# Mutating a minibinder against the repressor AseR

The target was the bacterial HTH-type transcriptional repressor AseR.

Target sequence: MTAAIADSTEVFQAFADATRLRLLNLLVEQELCVCDLCELLEEEQPKVSRHLAYLRRAELVTVRDEGKWKYYRATRGANGLRKTLLRCVKSCLREMEPLQTDLQRLTQHECDECC

Starting minibinder: NKIVEIYTKMFEEFITTTTTTTTTKSIFSSLSGGGDEDLFDLIIDILADALEEFAAKFLKAIMKLE

Backbone model:
């Protein structure tokens, strides 16, 4: 119990960044490659890749290789605190900016060569 | 990271208070096997709806700082 509660700090820290929340907001809806994420967030690839690596280490996203491309998605089958926070990203934040605009852009987004 | 510190402490107090009741003993008695983390995850899953409001406040606070 106590050790699991102490690990909760690491989970909260992983969610405690606006760019990471923007990434998770998109990735709970759909599997996306790095170039899609950069385009949708209007951010540079080194920054996006660094945050994705952090999210992967925190077990909040998973990656699937297909050919030369890497596709990221929010972790499925998460238990405990990760599950609760990921569910809340999907259901509780839809009306906040810039998350709402990001989702609108996602619905109009067409995957290009990197997808 | 003061928001993380504040919300982590509040979360720990909430879980500790909830899990030190007869609910913890009842759940543990019904489940054989599994360690602390399995019991913790089960408790969080049971309380997920109650924790959703906490989670929303936390995530919204993070977005407001940007």
């Amino acid at each position: 119990m106590t050790a699991a509660i102490a690990d909760s700090t690491e989970v909260f820290q992983a969610f405690a960044d606006a760019t990471r929340l923007r990434l998770l907001n998109l990735l709970v809806e759909q599997e996306l490659c790095v170039c899609d994420l950069c385009e949708l967030l209007e951010e540079e690839q080194p920054k996006v890749s660094r945050h994705l690596a952090y999210l992967r280490r925190a077990e909040l996203v998973t990656v699937r290789d297909e050919g030369k491309w890497k596709y990221y998605r929010a972790t499925r089958g998460a238990n405990g605190l990760r599950k609760t926070l990921l569910r809340c990203v999907k259901s509780c934040l839809r009306e906040m900016e810039p998350l709402q605009t990001d989702l609108q852009r996602l619905t109009q987004h067409e995957c290009d060569e990197c997808c | 990271n003061k928001i993380v510190e504040i919300y982590t402490k509040m979360f720990e107090e909430f879980i500790t208070t909830t899990t030190t009741t007869t609910t913890t003993k009842s759940i543990f008695s019904s489940l054989s096997g599994g360690g602390d983390e399995d019991l913790f995850d089960l408790i969080i899953d049971i309380l997920a709806d109650a924790l959703e409001e906490f989670a929303a406040k936390f995530l919204k606070a993070i977005m407001k700082l940007e």

All structures and outcomes described here are predictions from modelling, and none has been checked by experiment.

## 1. Phe58Ile + Ile62Tyr

Both positions lay in the binder's third helix, where Phe58 rested against target Phe12 and Ile62 against target Ala16, Asp17 and Leu21. The variant was predicted to bind much worse and was dropped. It could not be placed reliably on the target. Losing an aromatic contact or crowding position 62 with a bulky ring could each have been responsible.

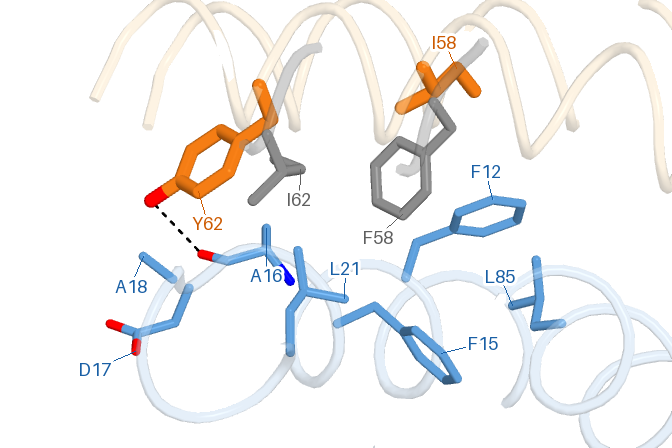
Phe58Ile and Ile62Tyr near target Phe12, Ala16, Asp17 and Leu21, with old side chains gray, new ones orange and target residues blue. Throughout, dashed lines are the polar contacts of just the one model drawn; a bond that most other predictions lack is treated as absent in the text.

## 2. Val4Ser + Asp41Ser

Val4, in the binder's first helix, contacted target Phe12 and Gln13, while Asp41, in the third, only grazed target Asn79 and Gly80. The result was a poorer predicted binder with no dependable binding arrangement. A small, polar serine may have covered the target's phenylalanine less well than valine.

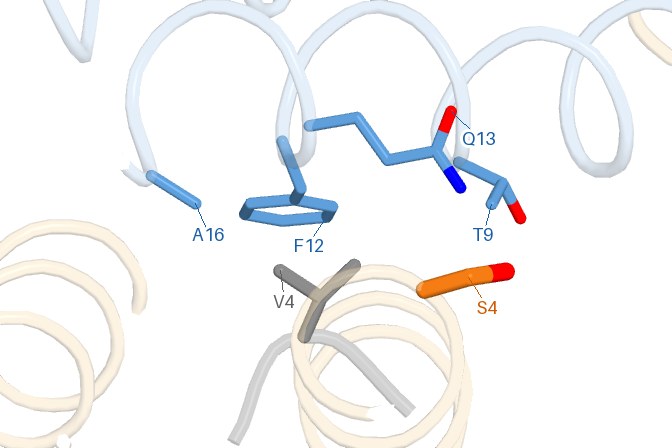
Val4Ser beside target Phe12 and Gln13, with the variant overlaid on the earlier pose.

## 3. Phe54Leu + Phe58Met

These two binder phenylalanines, one helical turn apart, both lay against target Phe12. Replacing them gave a design predicted to bind worse. Its position on the target was uncertain. Both replacements were hydrophobic, which suggested that ring shape or size also mattered at one or both sites.

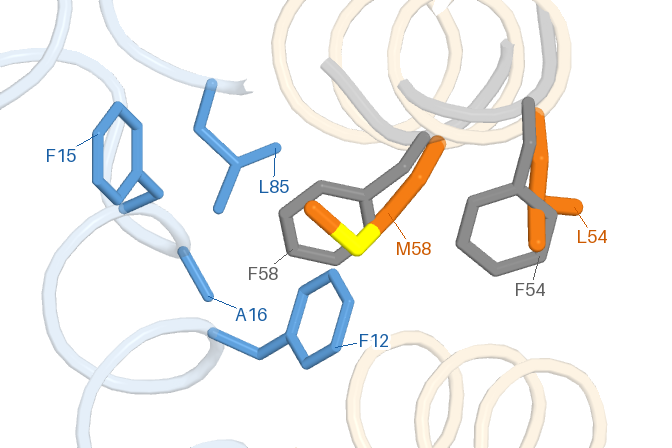
Phe54Leu and Phe58Met near target Phe12, Phe15, Ala16 and Leu85.

## 4. Asp41Gly + Ala48Gly + Leu51Tyr

In the binder, Asp41 brushed target Asn79 and Gly80, the backbone of Ala48 hydrogen-bonded to target Arg87, and Leu51 lightly touched target Thr84. This was a much poorer predicted binder, so the starting sequence remained the working design. No convincing complex emerged. Two flexible glycines could have destabilized the third helix, or the tyrosine may have fitted badly.

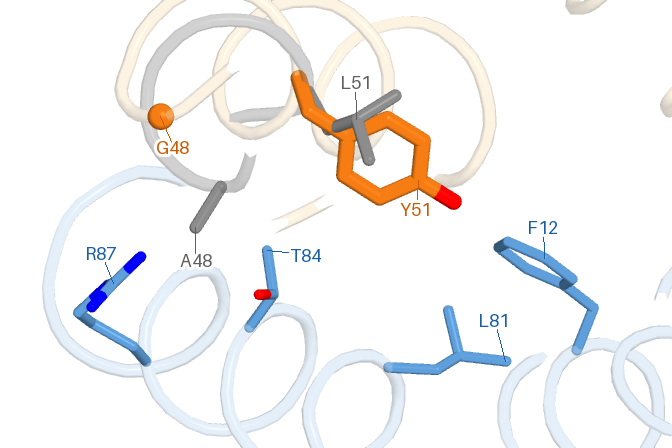
Ala48Gly and Leu51Tyr near target Phe12, Leu81, Thr84 and Arg87.

## 5. Thr8Ser + Ala55Leu

Thr8, in the binder's first helix, touched target Thr9, and Ala55, in the third, touched target Cys88. The variant was predicted to bind much better and became the working design.

Leu55 reached target Phe12, Leu81, Thr84 and Leu85, while Ser8 kept Thr9 and added Phe12. Contacts from binder Thr19 to target Met1 and binder Phe54 to target Phe12 were lost. The leucine probably filled hydrophobic space beyond alanine's reach, although neither mutation was tried alone.

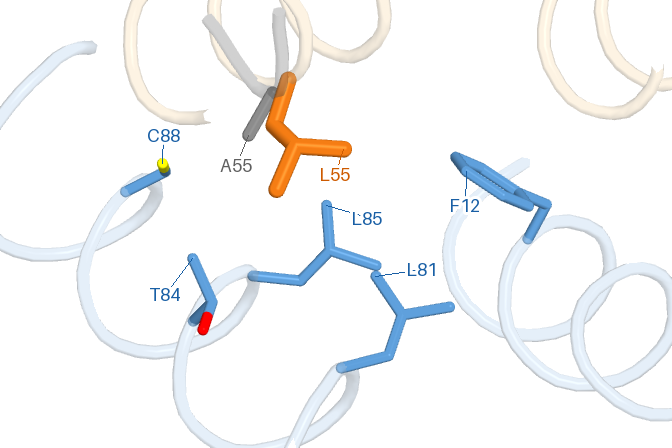
Ala55Leu among target Phe12, Leu81, Thr84, Leu85 and Cys88.

## 6. Glu12Lys + Leu39Lys

Binder Glu12 lay against target Ile5, and binder Leu39 against target Met1. With both lysines the design was a better predicted binder, and both were carried forward.

Lys12 kept Ile5, added target Ala6 and hydrogen-bonded to target Thr9, whereas Lys39 had no lasting contact with the target. Binder Asp36 also gained a hydrogen bond to the backbone of target Ala4, and binder Ile44 reached target Leu81. Lysine plausibly suited position 12 because its long chain could lie along the target's first helix while its amine donated a hydrogen bond.

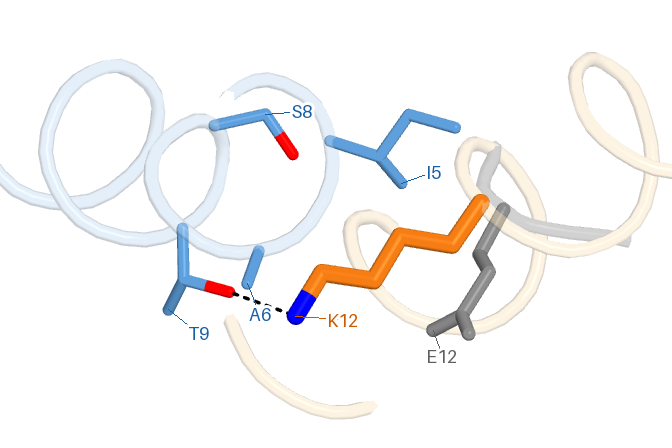
Glu12Lys beside target Ile5, Ala6, Ser8 and Thr9.

## 7. Asp41Asn + Phe58Pro

In the working design, Asp41 now sat against target Asn79 and Gly80, and Phe58 still met target Phe12. The pair was predicted to bind much worse. The model settled on no clear placement. Proline was the likelier cause, since it removed the aromatic ring and cannot donate the backbone hydrogen bond that a helix needs.

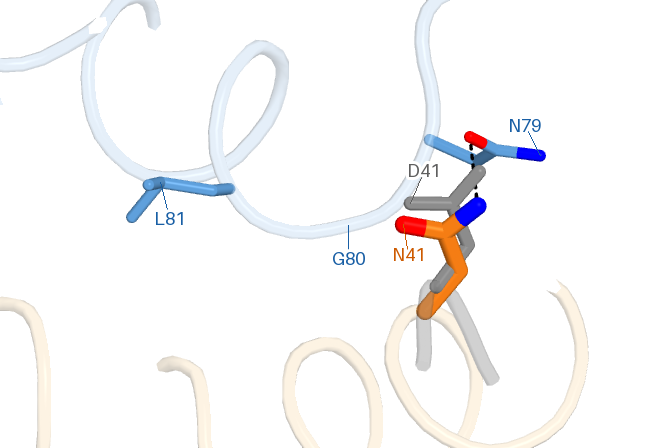
Asp41Asn near target Asn79, Gly80 and Leu81.

## 8. Ile43Arg + Ala48Arg

Binder Ile43 contacted target Met1, while Ala48 was only just in reach of target Thr84 and Arg87. The double arginine variant was a poorer predicted binder and was set aside.

Neither arginine engaged the target consistently. Binder Asp36 lost its hold on Met1, and binder Lys12 lost target Ala6. New contacts, including binder Phe28 with target Gly80 and binder Leu31 with Thr84, apparently did not compensate. Position 43 may have needed a nonpolar side chain, and a positive charge at 48 may have been unwelcome near Arg87.

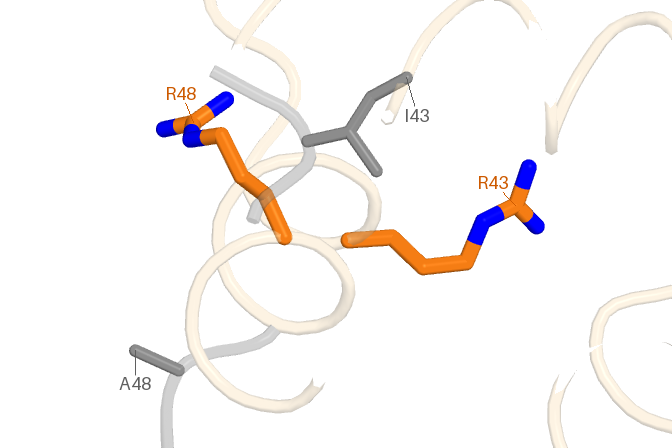
Ile43Arg and Ala48Arg, with the old binder overlaid on the new pose and no target residue near enough to be drawn.

## 9. Ala48Leu + Leu55Met + Leu59Ile

Binder Ala48 skimmed target Thr84 and Arg87, and Leu55 met target Phe12, Leu81, Thr84 and Leu85. Binder Leu59 nestled among target Phe15, Leu21, Leu85, Cys88, Val89 and Leu93. Together, the mutations produced a much poorer predicted binder. No trustworthy pose was found. All the new residues were nonpolar, so shape may have been the problem, for example isoleucine's branch close to the backbone.

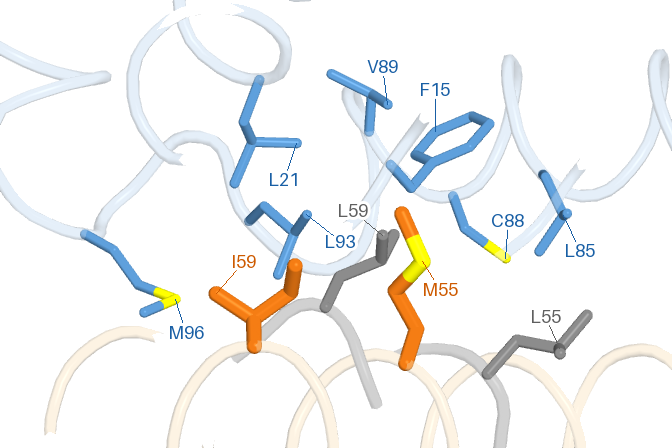
Leu55Met and Leu59Ile near target Phe15, Leu21, Leu85, Cys88, Val89 and Leu93.

## 10. Glu37Gln + Phe58Ile

Binder Glu37 lay near the similarly charged target Asp7, and Phe58 lay on target Phe12. The variant was predicted to bind much worse. Its docking was unresolved. Removing a repulsive charge should in principle have helped, so the loss of Phe58, shared with rounds 1, 3 and 7, was the more plausible explanation.

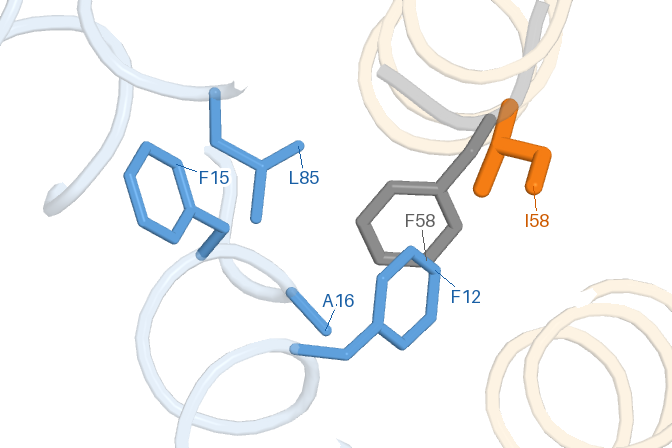
Phe58Ile near target Phe12, Phe15, Ala16 and Leu85.

## 11. Ser8Gly + Leu55Glu + Phe58Met

All three binder residues touched target Phe12, with Ser8 also meeting target Thr9 and Leu55 meeting target Leu81, Thr84 and Leu85. A much poorer predicted binder resulted, without a well-defined complex. Burying glutamate's charge among hydrophobic residues would be costly, though the glycine and the missing ring could also have contributed.

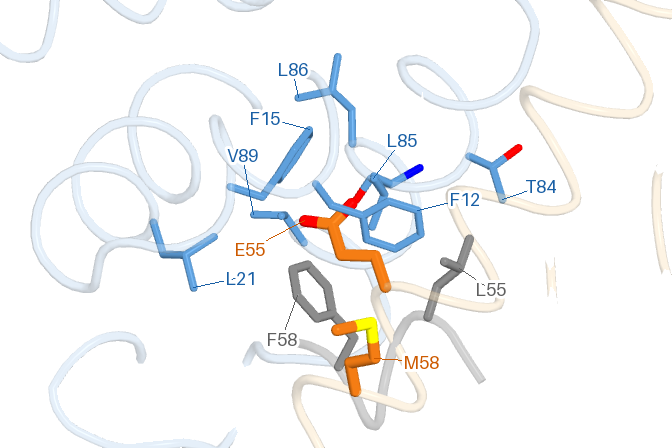
Leu55Glu and Phe58Met near target Phe12, Phe15, Thr84 and Leu85, with the variant overlaid on the earlier pose.

## 12. Glu37Lys + Phe40Met

Binder Glu37 was close to target Asp7, and Phe40 covered target Met1, Ala4 and Ile5. This combination was predicted to bind much worse. Lysine might have paired with Asp7, but there was no reliable structure in which to check. Losing the ring at position 40 may have mattered, although the contacts did not explain so large a decline.

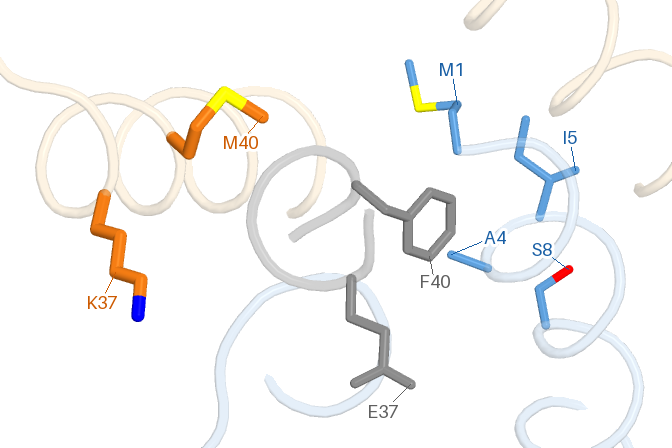
Glu37Lys and Phe40Met near target Met1, Ala4, Ile5 and Ser8, with the variant overlaid on the earlier pose.

## 13. Asp36Met + Asp45Thr

Both binder aspartates hydrogen-bonded to the target's backbone, Asp36 at Met1 and Ala4, and Asp45 at Gly80. Their replacement made a much poorer predicted binder that could not be positioned with confidence. Carboxylates are good partners for exposed backbone NH groups, a role that methionine would fill poorly and the shorter threonine might not reach.

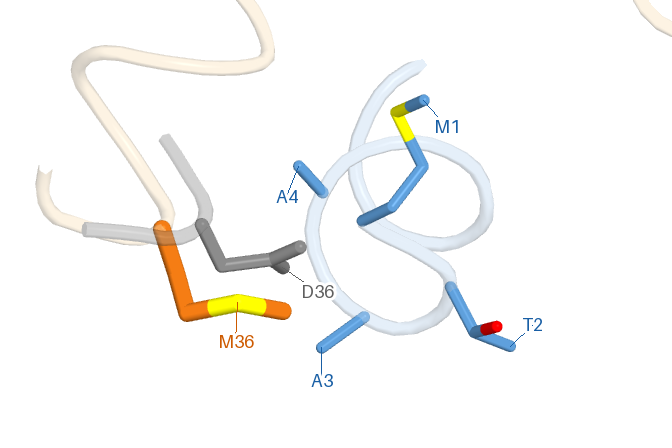
Asp36Met beside target Met1, Thr2, Ala3 and Ala4, with the variant overlaid on the earlier pose.

## 14. Ile43Val + Ile62Val + Lys64Leu

Along the binder's third helix, Ile43 touched target Met1, Ile62 touched target Ala16, Asp17 and Leu21, and Lys64 touched target Met96. The triple mutant was predicted to bind better and replaced the working design.

Each new residue kept its predecessor's partners, and binder Phe58 additionally reached target Phe15 and Ala16. The smaller Val62 may have let that ring settle closer, and leucine may have suited the nonpolar Met96 better than lysine. The individual contributions were not separated.

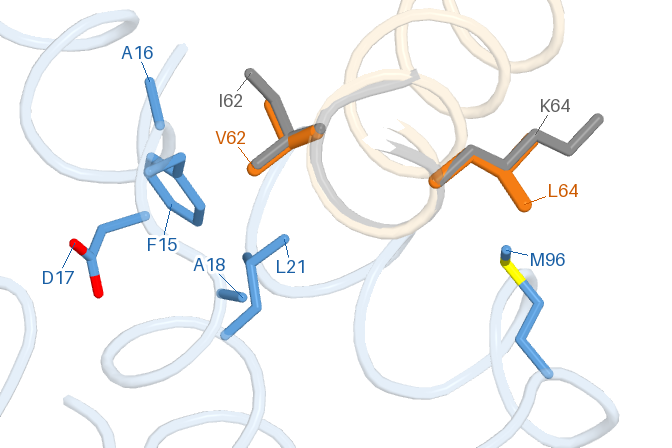
Ile62Val and Lys64Leu near target Ala16, Asp17, Leu21 and Met96.

## 15. Ser8Asp + Phe40Val

Binder Ser8 contacted target Thr9 and Phe12, and Phe40 spanned target Met1, Ala4 and Ile5. The variant was a poorer predicted binder and was not kept.

Asp8 added hydrogen bonds to target Ser8 and Thr9, but Val40 no longer reached Met1. Binder Lys12 lost target Ala6, and binder Asp36 lost its bond to Ala4. A looser grip on the target's N-terminus probably outweighed the gains here and elsewhere.

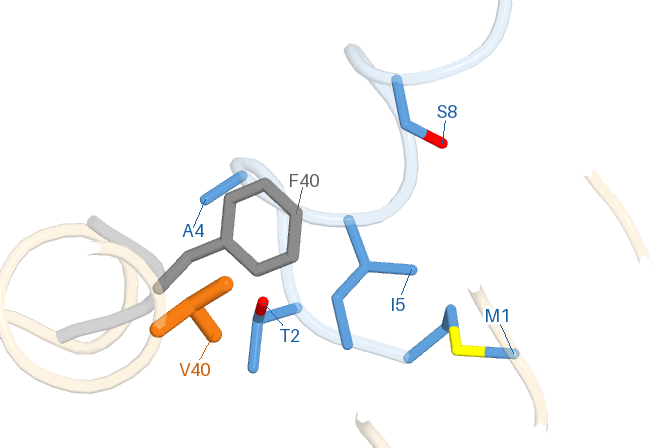
Phe40Val beside target Met1, Ala4 and Ile5.

## 16. Thr23Ser + Phe40Met + Asp41Asn

Thr23, in a binder loop, had no persistent target partner. Binder Phe40 lay on target Met1, Ala4 and Ile5, and Asp41 on target Asn79 and Gly80. This design was predicted to bind worse.

Ser23 stayed free, Met40 kept the same partners, and Asn41 added a hydrogen bond to Asn79. As in round 15, however, binder Lys12 lost target Ala6 and binder Asp36 lost its bond to Ala4. The repetition suggested that the rigid Phe40 ring helped hold the target's N-terminus in place.

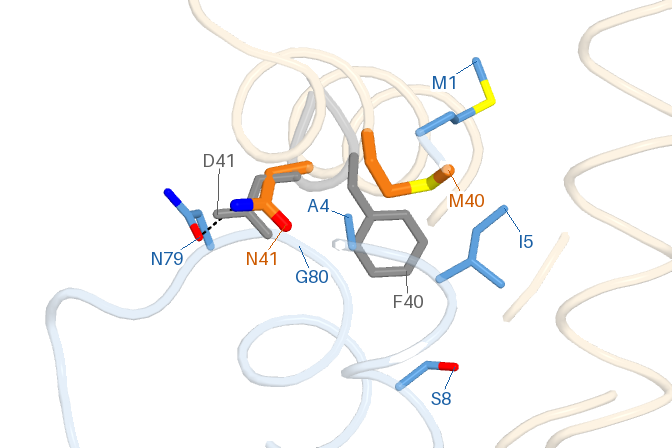
Phe40Met and Asp41Asn near target Met1, Ala4, Ile5, Asn79 and Gly80.

## 17. Gly34Leu + Asp41Asn

Gly34, in a binder loop, did not steadily touch the target, while Asp41 met target Asn79 and Gly80. The variant was predicted to bind about equally well, and the working design was retained.

Leu34 found no partner, and Asn41 again hydrogen-bonded to Asn79 without evident benefit. Asparagine thus appeared tolerated, pointing to the accompanying mutations as the trouble in rounds 7 and 16.

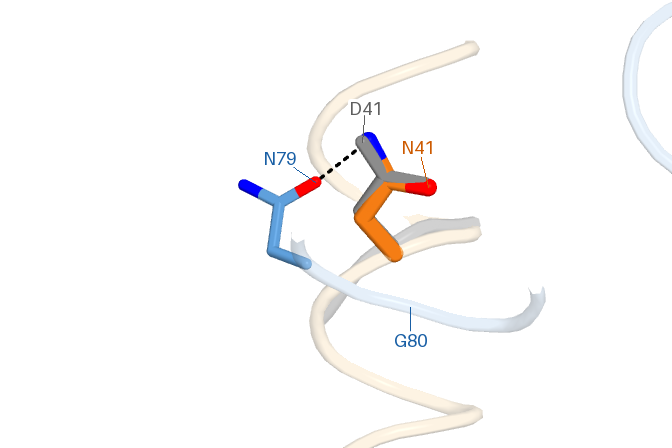
Asp41Asn beside target Asn79 and Gly80.

## The final design and the target's preferences

The best design came from round 14 and carried Thr8Ser + Glu12Lys + Leu39Lys + Ile43Val + Ala55Leu + Ile62Val + Lys64Leu. It was predicted to bind much better than the starting minibinder, with a confidently modelled interface.

Final sequence: NKIVEIYSKMFKEFITTTTTTTTTKSIFSSLSGGGDEDKFDLVIDILADALEEFLAKFLKAVMLLE

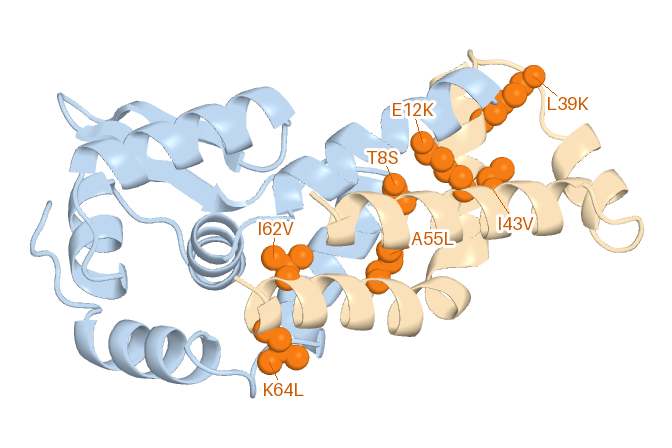
The final complex, with the target pale blue, the binder pale orange and side chains that differ from the start as orange spheres.

The predictions favored a closely fitted hydrophobic face on the binder's third helix, with leucines at 55 and 59 and phenylalanine at 58 against target Phe12, Phe15, Leu21 and Leu85. Binder Val4, Phe11 and Phe54 also surrounded Phe12. Compact valines at 43 and 62, and leucine at 64 beside target Met96, were favored as a group.

Along the target's first helix and N-terminus, the models preferred binder Ser8, Lys12 and an aromatic residue at 40. Binder Asp36 and Asp45 anchored the target's backbone, and Asp49 and Glu52 formed salt bridges with target Arg87, although that pair was never varied.

Because mutations always came in combination, the cautions were inferences. The predictions argued against replacing binder Phe40, Phe58 or the anchoring aspartates, placing charge at 43 or 55, enlarging 48 or 62, and introducing glycine or proline into the contacting helices.